Client: The target is integration host factor subunit beta from Spirochaetota: MVAQISKIRKKEIVDFIDDYSVEHIEELQAVNKGIRKQVFHNLLEELINYVKEGLRKEVSVEIRGFCSMKKVKRKGKKGRKVKTGELVIFPDYWDVKLKIAKGFKELLNADKKR

The starting design is an 80-residue minibinder: DEEDDEESFDDETARDFRELMRRLLKILLRRYESAGSSSSQSQEAIALIRILLRALEKGKLSGSFIRKIFFPFLAALFFR

Here is the predicted structure of the unmutated complex.
Amino acid sequence: MVAQISKIRKKEIVDFIDDYSVEHIEELQAVNKGIRKQVFHNLLEELINYVKEGLRKEVSVEIRGFCSMKKVKRKGKKGRKVKTGELVIFPDYWDVKLKIAKGFKELLNADKKR
Amino acid sequence: DEEDDEESFDDETARDFRELMRRLLKILLRRYESAGSSSSQSQEAIALIRILLRALEKGKLSGSFIRKIFFPFLAALFFR
């Protein structure tokens, strides 16, 4: 029961955005709720794609107060073929480095429950 | 006497997010208009997008609203 109640997925995010937007933009009440959520879902996908494409093109992404992301090259390593024992060099590869903001770290640690 | 770093960071982030939202909404609008503006569902989606664009352009959306919408979008980037 308790172990599975604390996960935020795209659906929860879309539901929050819809609820909050309708509360603050009353004209949205005239639009079908299913269509509102479809549009918000598509908007979320466009944001995700925008960030992915920027990172792929080596544009760093910075979200002040939350995190920063940038494309980085990670070092390869040595390994051995299972069959022959032959030394193999695994090549460098591309990844994304994420750092959370200092203010967010301070927020996470502000609750002093011991 | 001390600078208010919360307001400074949130205001800049809200401004950047507002600009990004405008760009994304325009992209989405073009897609709905291209895909078939004759259906009632597409027209309703187009109407919604235009309502959002007008709200952004007129500055009727508070900084609190922008911040509360912005962070859920950021969280989605980590759950893909």

Where do they meet?

Consultant: The binder's three helices cover a largely helical, nonpolar target surface that includes Ile17, Leu28, Phe40, Leu43 and Leu47, with Glu46 and Glu53 alongside and strand residues Ile63 and Phe66 nearby. Every structure and binding change here comes from a computational model of the interface, not from measurement.

Client: Each step alters the baseline, the best binder so far. Would Gln41 to Asp with Phe78 to Ile strengthen the predicted grip? Gln41 touches target Ile35, and Phe78 meets target Phe66, Cys67 and Leu98.

Consultant: No, predicted binding stays roughly where it was, and the baseline stands. Both replacements keep the same partners, so position 78 may not need a ring.

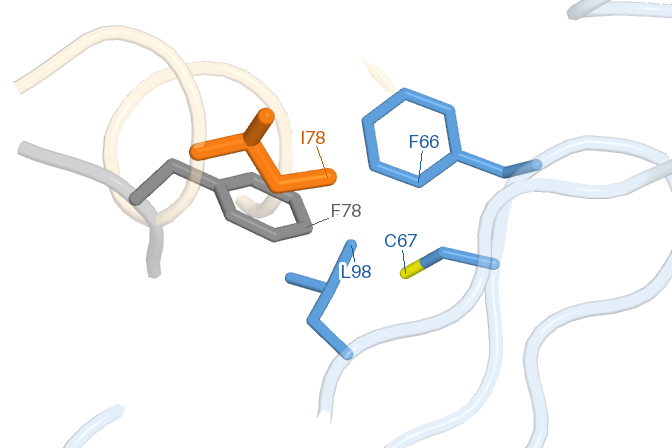
Binder Phe78 to Ile, with the old side chain gray, the new one orange, and target Phe66, Cys67 and Leu98 blue. Here and below, any dashes link polar atoms that lie close in one sampled model; some don't hold up in repeat predictions, and the text doesn't count them.

Client: Suppose someone changes Arg80 to Asn, at a terminus with no lasting target contact. Is that an upgrade?

Consultant: More of a wash in the prediction, so Arg80 stays. Asn80 finds no partner either, and a new salt bridge from binder Asp10 to target Arg64 brings no evident gain.

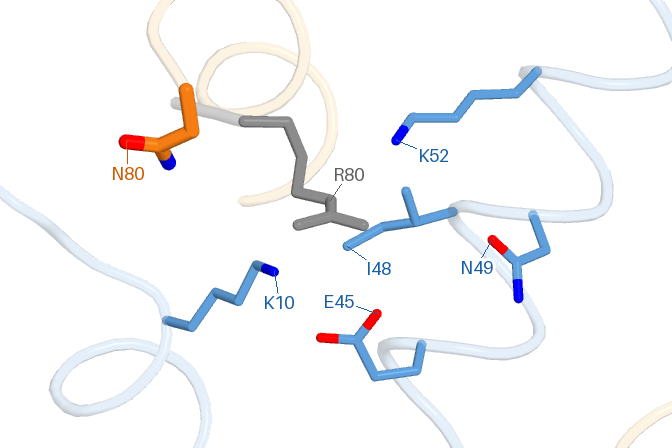
Binder Arg80 to Asn, with target Lys10, Glu45, Ile48, Asn49 and Lys52.

Client: Tyr32 hydrogen-bonds to target Gln38 and Asn42 and touches Val39, while Ala76 grazes target Ile13. How do Tyr32 to Ile and Ala76 to Tyr alter the interaction?

Consultant: The modelled interaction is diminished, so neither is kept. Tyr76 reaches target Ile8 and Arg9, but Ile32 disengages. Losing the hydrogen bonds may outweigh the new packing, though the substitutions are not separated.

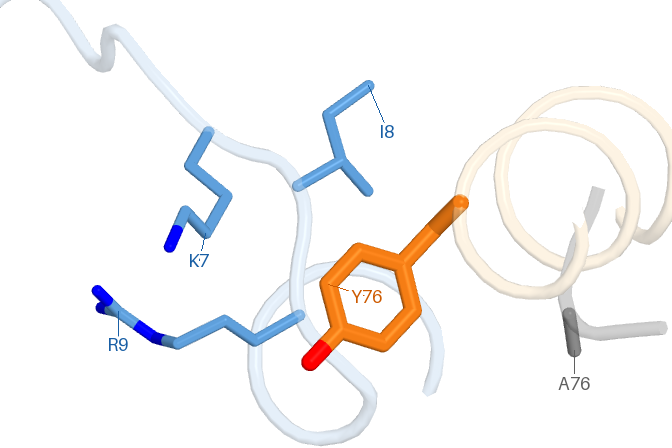
Binder Ala76 to Tyr near target Lys7, Ile8 and Arg9, with the old binder laid onto the new pose.

Client: How does Met21 to Gln with Ile69 to Tyr compare with the baseline in predicted affinity? Met21 rests on target Leu43, and Ile69 on target Ile17 and Tyr20.

Consultant: It is predicted to fall far short and is dropped. No reliable bound arrangement emerges, so contacts cannot explain it. A polar amide against leucine, or a bulky ring in a tight space, could be responsible.

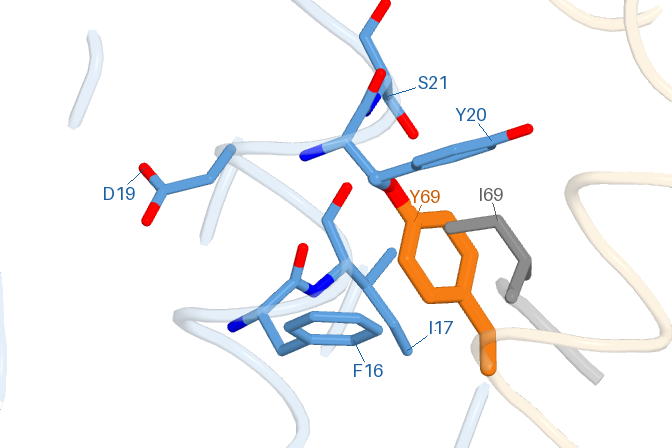
Binder Ile69 to Tyr, with target Phe16, Ile17, Tyr20 and Ser21.

Client: Any predicted benefit from Phe65 to Thr with Leu74 to Met? Phe65 lies against target Tyr20, Ser21 and His24, and Leu74 against target Ile63 and Phe66.

Consultant: None. The pair is a predicted liability and is left out. Thr65 loses target Ser21, while Met74 trades target Phe66 for Leu47. The small threonine may cover its patch less well, but either substitution could contribute.

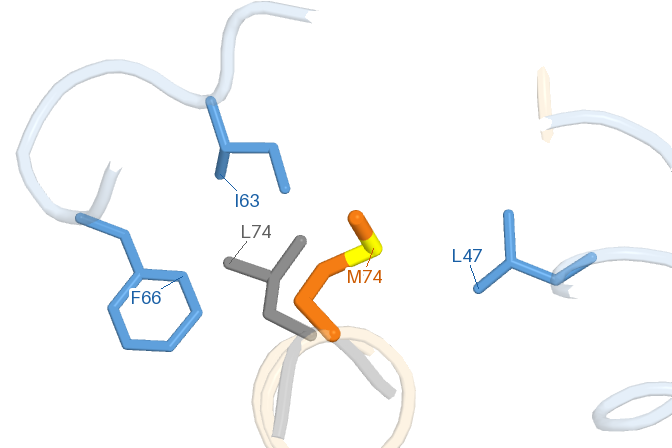
Binder Leu74 to Met, with target Leu47, Ile63 and Phe66.

Client: What verdict would you give Phe73 to Ala? The ring sits among target Ile17, Leu44 and Leu47.

Consultant: Neutral; computed binding is flat, and Phe73 stays. Ala73 only brushes target Ile13, while binder Leu74 shifts from target Phe66 to Leu47. That may partly compensate, but the contacts do not fully explain the tolerance.

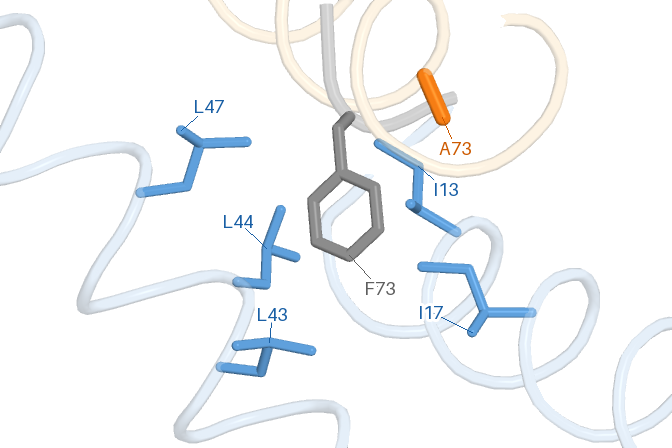
Binder Phe73 to Ala, with target Ile13, Ile17, Leu43, Leu44 and Leu47.

Client: Ile27 only skims target Glu46. Would Ile27 to Arg strengthen the predicted grip?

Consultant: Yes, it strengthens predicted binding and enters the baseline. Arg27 forms a salt bridge with target Glu46, and a long, positive side chain probably suits this acidic edge better than a hydrocarbon. The gain comes despite binder Tyr32 losing target Gln38 and Val39.

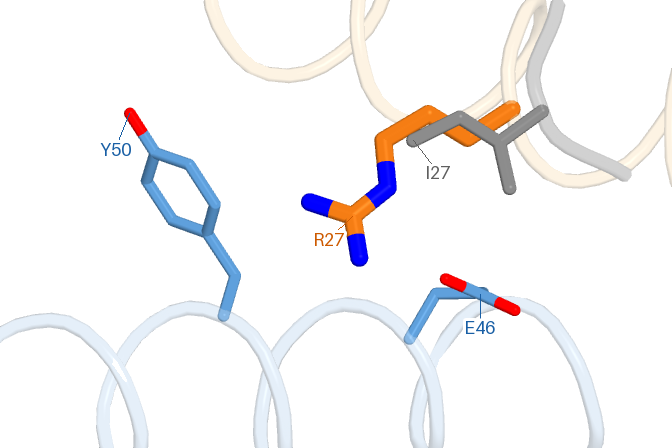
Binder Ile27 to Arg, with target Glu46 and Tyr50.

Client: Phe73 now touches target Ile17, Leu43, Leu44 and Leu47, and Leu74 touches target Ile63 and Phe66. Would Phe73 to Met with Leu74 to Met be an upgrade?

Consultant: No, a predicted wash, so the baseline holds. Those contacts persist, Met74 adds target Leu47, and binder Phe79 reaches target Lys10. Flexible, nonpolar methionine seems to fill this space about equally well.

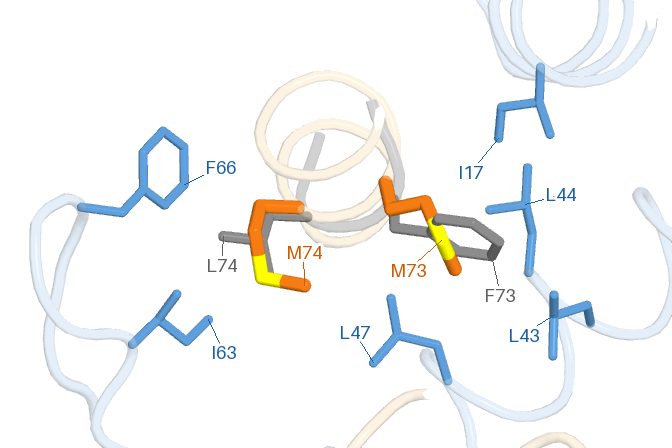
Binder Phe73 to Met and Leu74 to Met, with target Ile17, Leu43, Leu44, Leu47, Ile63 and Phe66.

Client: Glu44 contacts target Val31, Asn32 and Ile35, hydrogen-bonding to the Asn32 backbone. Leu52 meets target Leu28 and Phe40. How do Glu44 to Ser and Leu52 to Ile alter the interaction?

Consultant: They leave the modelled interaction essentially unaltered and are not adopted. Ile52 keeps its partners, while Ser44 retains only target Ile35, suggesting the backbone hydrogen bond is dispensable.

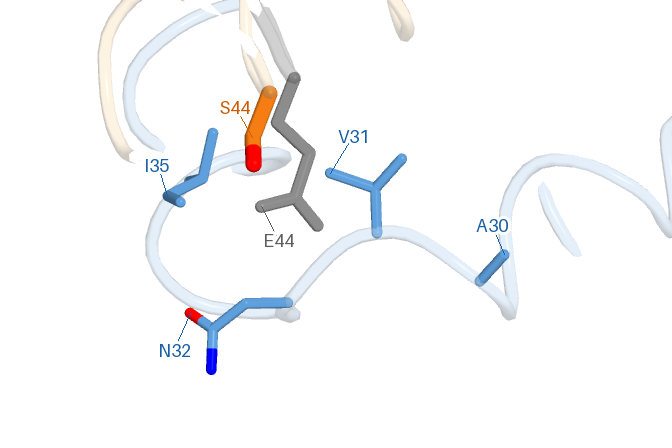
Binder Glu44 to Ser, with target Ala30, Val31, Asn32 and Ile35.

Client: How does Leu52 to Val, beside target Leu28 and Phe40, compare with the baseline?

Consultant: Its predicted affinity matches closely, so Leu52 remains. The shorter valine no longer reaches target Phe40, which suggests leucine gains little from that contact.

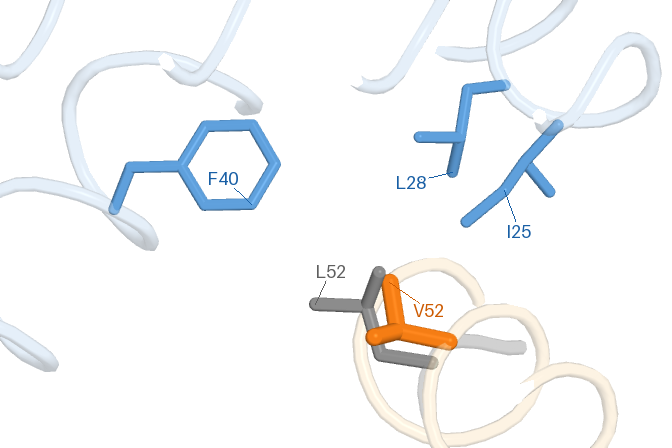
Binder Leu52 to Val, with target Ile25, Leu28 and Phe40.

Client: Any expected benefit from Phe73 to Met alone, against target Ile17, Leu43, Leu44 and Leu47?

Consultant: No predicted benefit, no harm, and no change of baseline. Met73 keeps those partners, and binder Phe17 picks up target Ile63. With alanine also tolerated, position 73 appears undemanding.

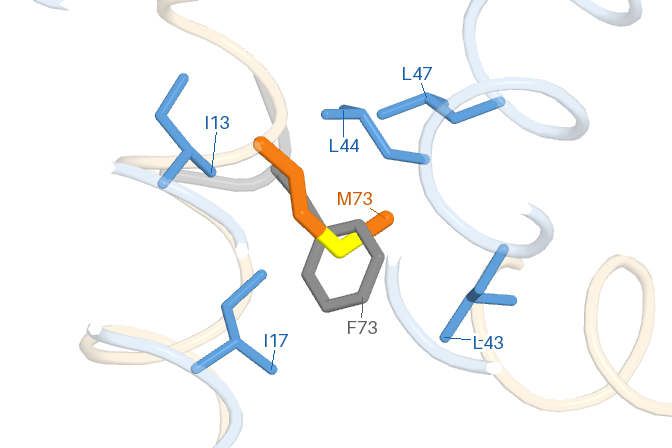
Binder Phe73 to Met, with target Ile13, Ile17, Leu43, Leu44 and Leu47.

Client: What is your verdict on Glu44 to His with Lys68 to Met? Glu44 holds target Val31, Asn32 and Ile35, and Lys68 leans on target Tyr20.

Consultant: Very unfavourable; predicted binding drops sharply, and both are discarded. His44 keeps only target Ile35, and Met68 just grazes target Phe16. The binder shifts, loosening contacts at its positions 41, 52 and 65. Since serine at 44 is tolerated, histidine's bulk or the missing lysine seems a likelier cause than the lost hydrogen bond.

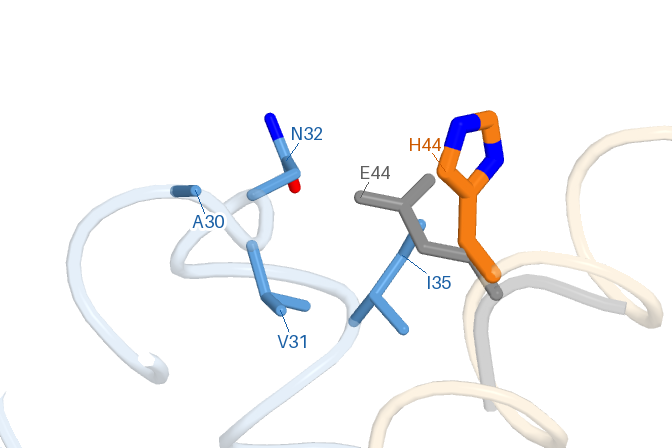
Binder Glu44 to His, with target Ala30, Val31, Asn32 and Ile35.

Client: Would Ile51 to Phe with Leu52 to Phe tighten the predicted grip? Ile51 touches target Glu27 and Leu28, and Leu52 touches target Leu28 and Phe40.

Consultant: Yes, predicted binding strengthens, and both join the baseline. The rings keep those partners, and Phe51 adds target Ile25. Elsewhere, binder Arg27 gains target Tyr50 and a salt bridge to Glu53, though binder Leu48 and Ile49 lose some packing. Larger nonpolar faces may fill this patch better, but neither ring can take sole credit.

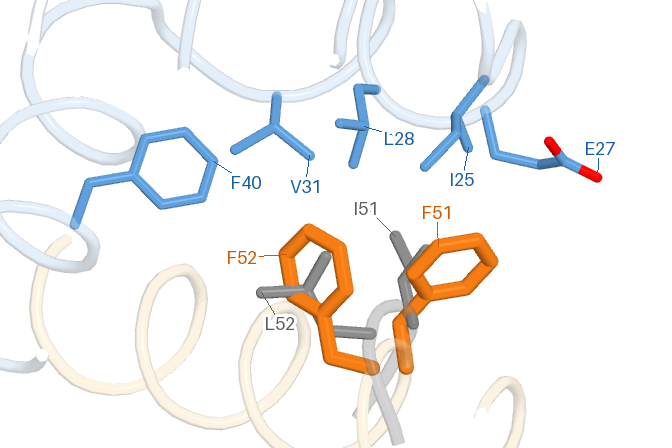
Binder Ile51 to Phe and Leu52 to Phe, with target Ile25, Glu27, Leu28, Val31 and Phe40.

Client: Leu77 sits on target Leu47, Ile48 and Val51, and Phe78 on target Phe66 and Leu98. Suppose we take Leu77 to Val and Phe78 to Ile. An upgrade?

Consultant: No, a predicted downgrade, so neither stays. Val77 keeps its partners and Ile78 adds target Cys67 and Met69, but binder Arg27, Phe70 and Phe71 lose target Glu53, Ile63 and Gly65, respectively. These smaller, beta-branched residues may seat the helix less well. Ile78 is tolerated in the first step, which casts suspicion on Val77 without isolating it.

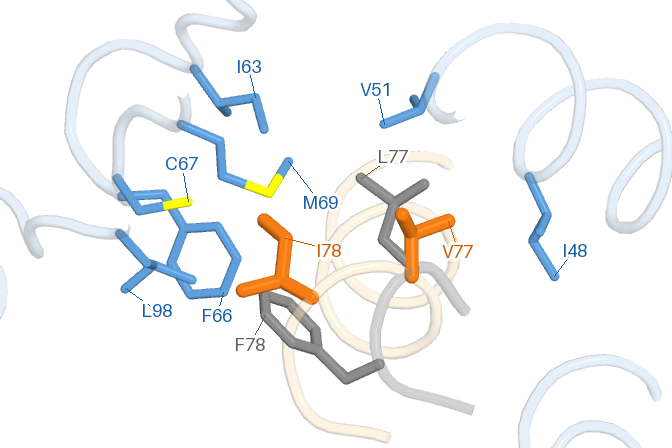
Binder Leu77 to Val and Phe78 to Ile, with target Ile48, Val51, Phe66, Cys67, Met69 and Leu98.

Client: Phe71 covers target Gly65 and Phe66. How does Phe71 to Met alter the interaction?

Consultant: The computed interaction is diminished, so Phe71 stays. Met71 loses target Gly65, and binder Lys68, Phe70 and Leu77 also shed contacts. A flat ring probably lies over the exposed glycine backbone better than a flexible chain does.

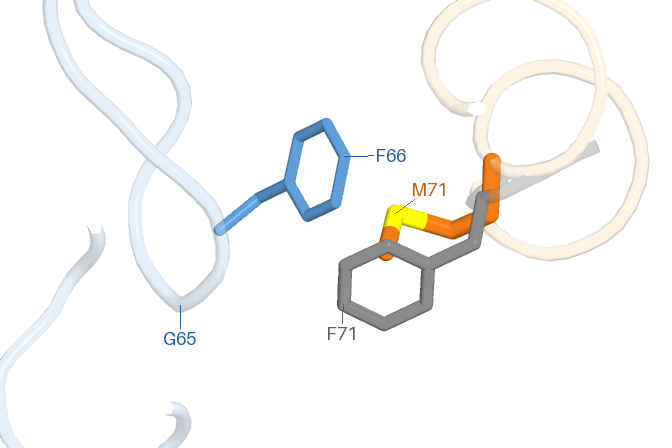
Binder Phe71 to Met, with target Gly65 and Phe66.

Client: How does Phe52 to Arg with Leu77 to Lys compare with the baseline? Phe52 meets target Leu28 and Phe40, and Leu77 meets target Leu47, Ile48 and Val51.

Consultant: Its predicted affinity falls far short, and it is rejected. There is no trustworthy pose to inspect, but burying charges against nonpolar patches is a plausible cause.

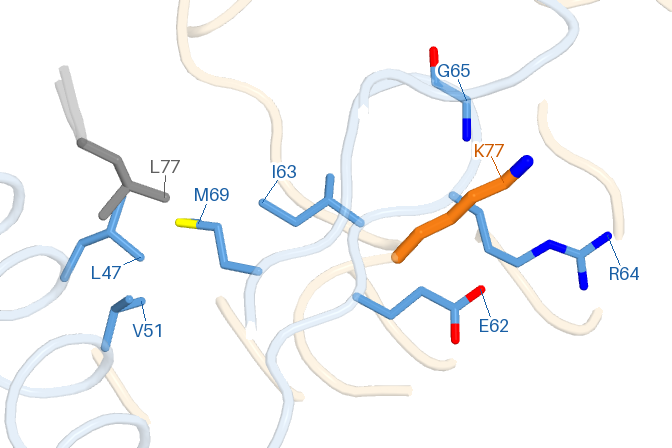
Binder Leu77 to Lys, laid onto the earlier design's pose, with target Leu47, Val51, Ile63 and Met69.

Client: Any predicted benefit from Arg31 to Lys? The arginine lies against target Glu46 and forms a salt bridge with it.

Consultant: No benefit or harm is predicted, and Arg31 remains. Lysine preserves both the packing and the bridge, so either positive side chain appears to serve.

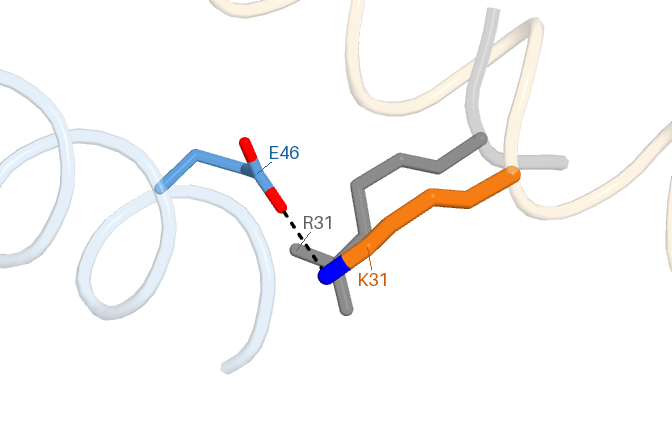
Binder Arg31 to Lys, with target Glu46.

Client: Binder Leu28 touches target Asn42, Leu43 and Glu46, and Pro72 touches target Phe16. What is the verdict on Leu28 to Tyr with Pro72 to Trp?

Consultant: Very unfavourable; modelled binding falls steeply, and the baseline stands. Tyr28 hydrogen-bonds to target Asn42 but leaves Leu43, and Trp72 adds target Ile13 and Ile17. Meanwhile binder Tyr32, Phe71 and Leu77 lose their links to target Asn42, Gly65 and Leu47, respectively. The extra bulk may disturb the surrounding fit.

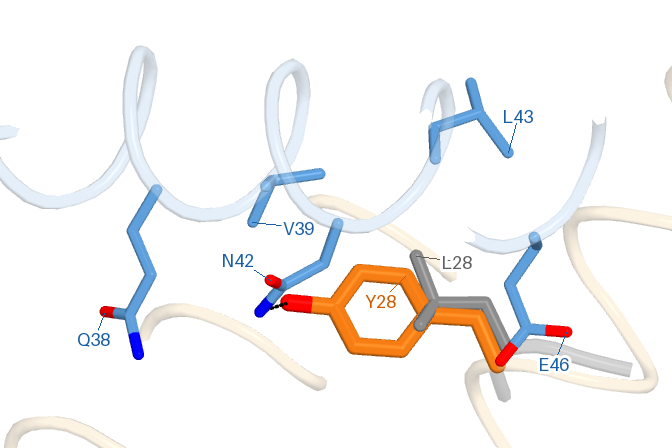
Binder Leu28 to Tyr, with target Gln38, Val39, Asn42, Leu43 and Glu46.

Client: Would Arg31 to Tyr with Lys68 to Met strengthen the predicted grip? Arg31 pairs with target Glu46, and Lys68 rests on target Phe16 and Tyr20.

Consultant: No, the predicted grip weakens greatly, and neither is kept. Tyr31 makes no lasting contact, Met68 retains only target Tyr20, and binder Arg23 and Arg27 lose links around target Tyr50 and Glu53. Removing positive charge may be the cause. Met68 appears in two steep declines, but never alone.

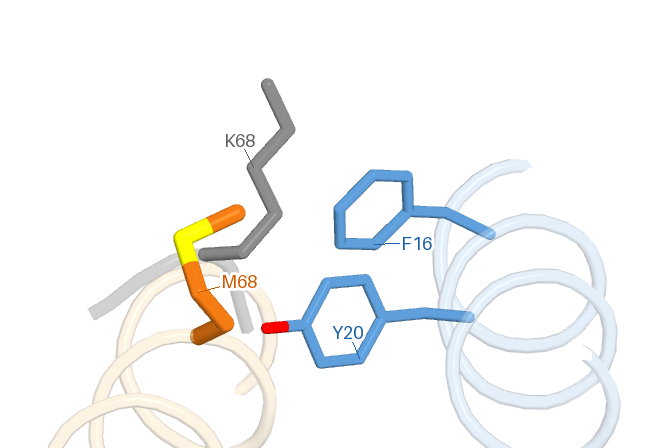
Binder Lys68 to Met, with target Phe16 and Tyr20.

Client: Which design comes out best?

Consultant: The one carrying Ile27 to Arg, Ile51 to Phe and Leu52 to Phe, which has a confidently modelled interface and is predicted to bind better than the start: DEEDDEESFDDETARDFRELMRRLLKRLLRRYESAGSSSSQSQEAIALIRFFLRALEKGKLSGSFIRKIFFPFLAALFFR

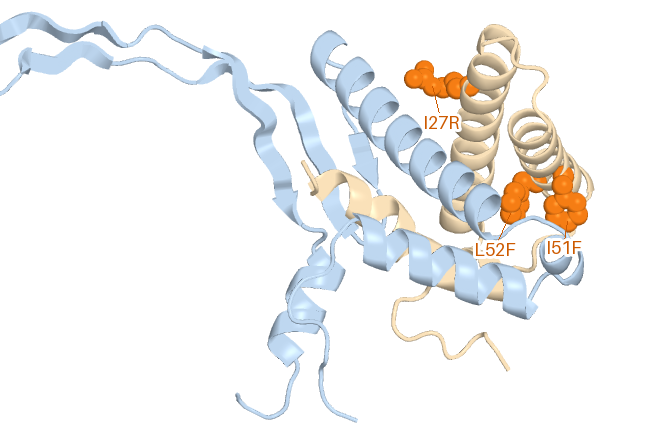
The final complex, with the target pale blue, the binder pale orange and the side chains that differ from the start as orange spheres.

Client: So what does this target want from a binder?

Consultant: The predictions favour positive side chains at binder positions 27 and 31, facing the acidic edge formed by target Glu46 and Glu53. They favour phenylalanines together at 51 and 52, over target Ile25, Leu28 and Phe40, and a ring at 71, over target Gly65 and Phe66. Paired substitutions more tentatively support keeping binder Met21, Leu28, Tyr32, Phe65, Lys68, Ile69, Pro72 and Leu77, while positions 73 and 80 look permissive.

They disfavour charges against the nonpolar patches, added bulk at binder 28 and 72 together, and removing the positive charges at 31 and 68 together. New contacts are no guarantee of a predicted gain, especially when neighbouring residues lose theirs.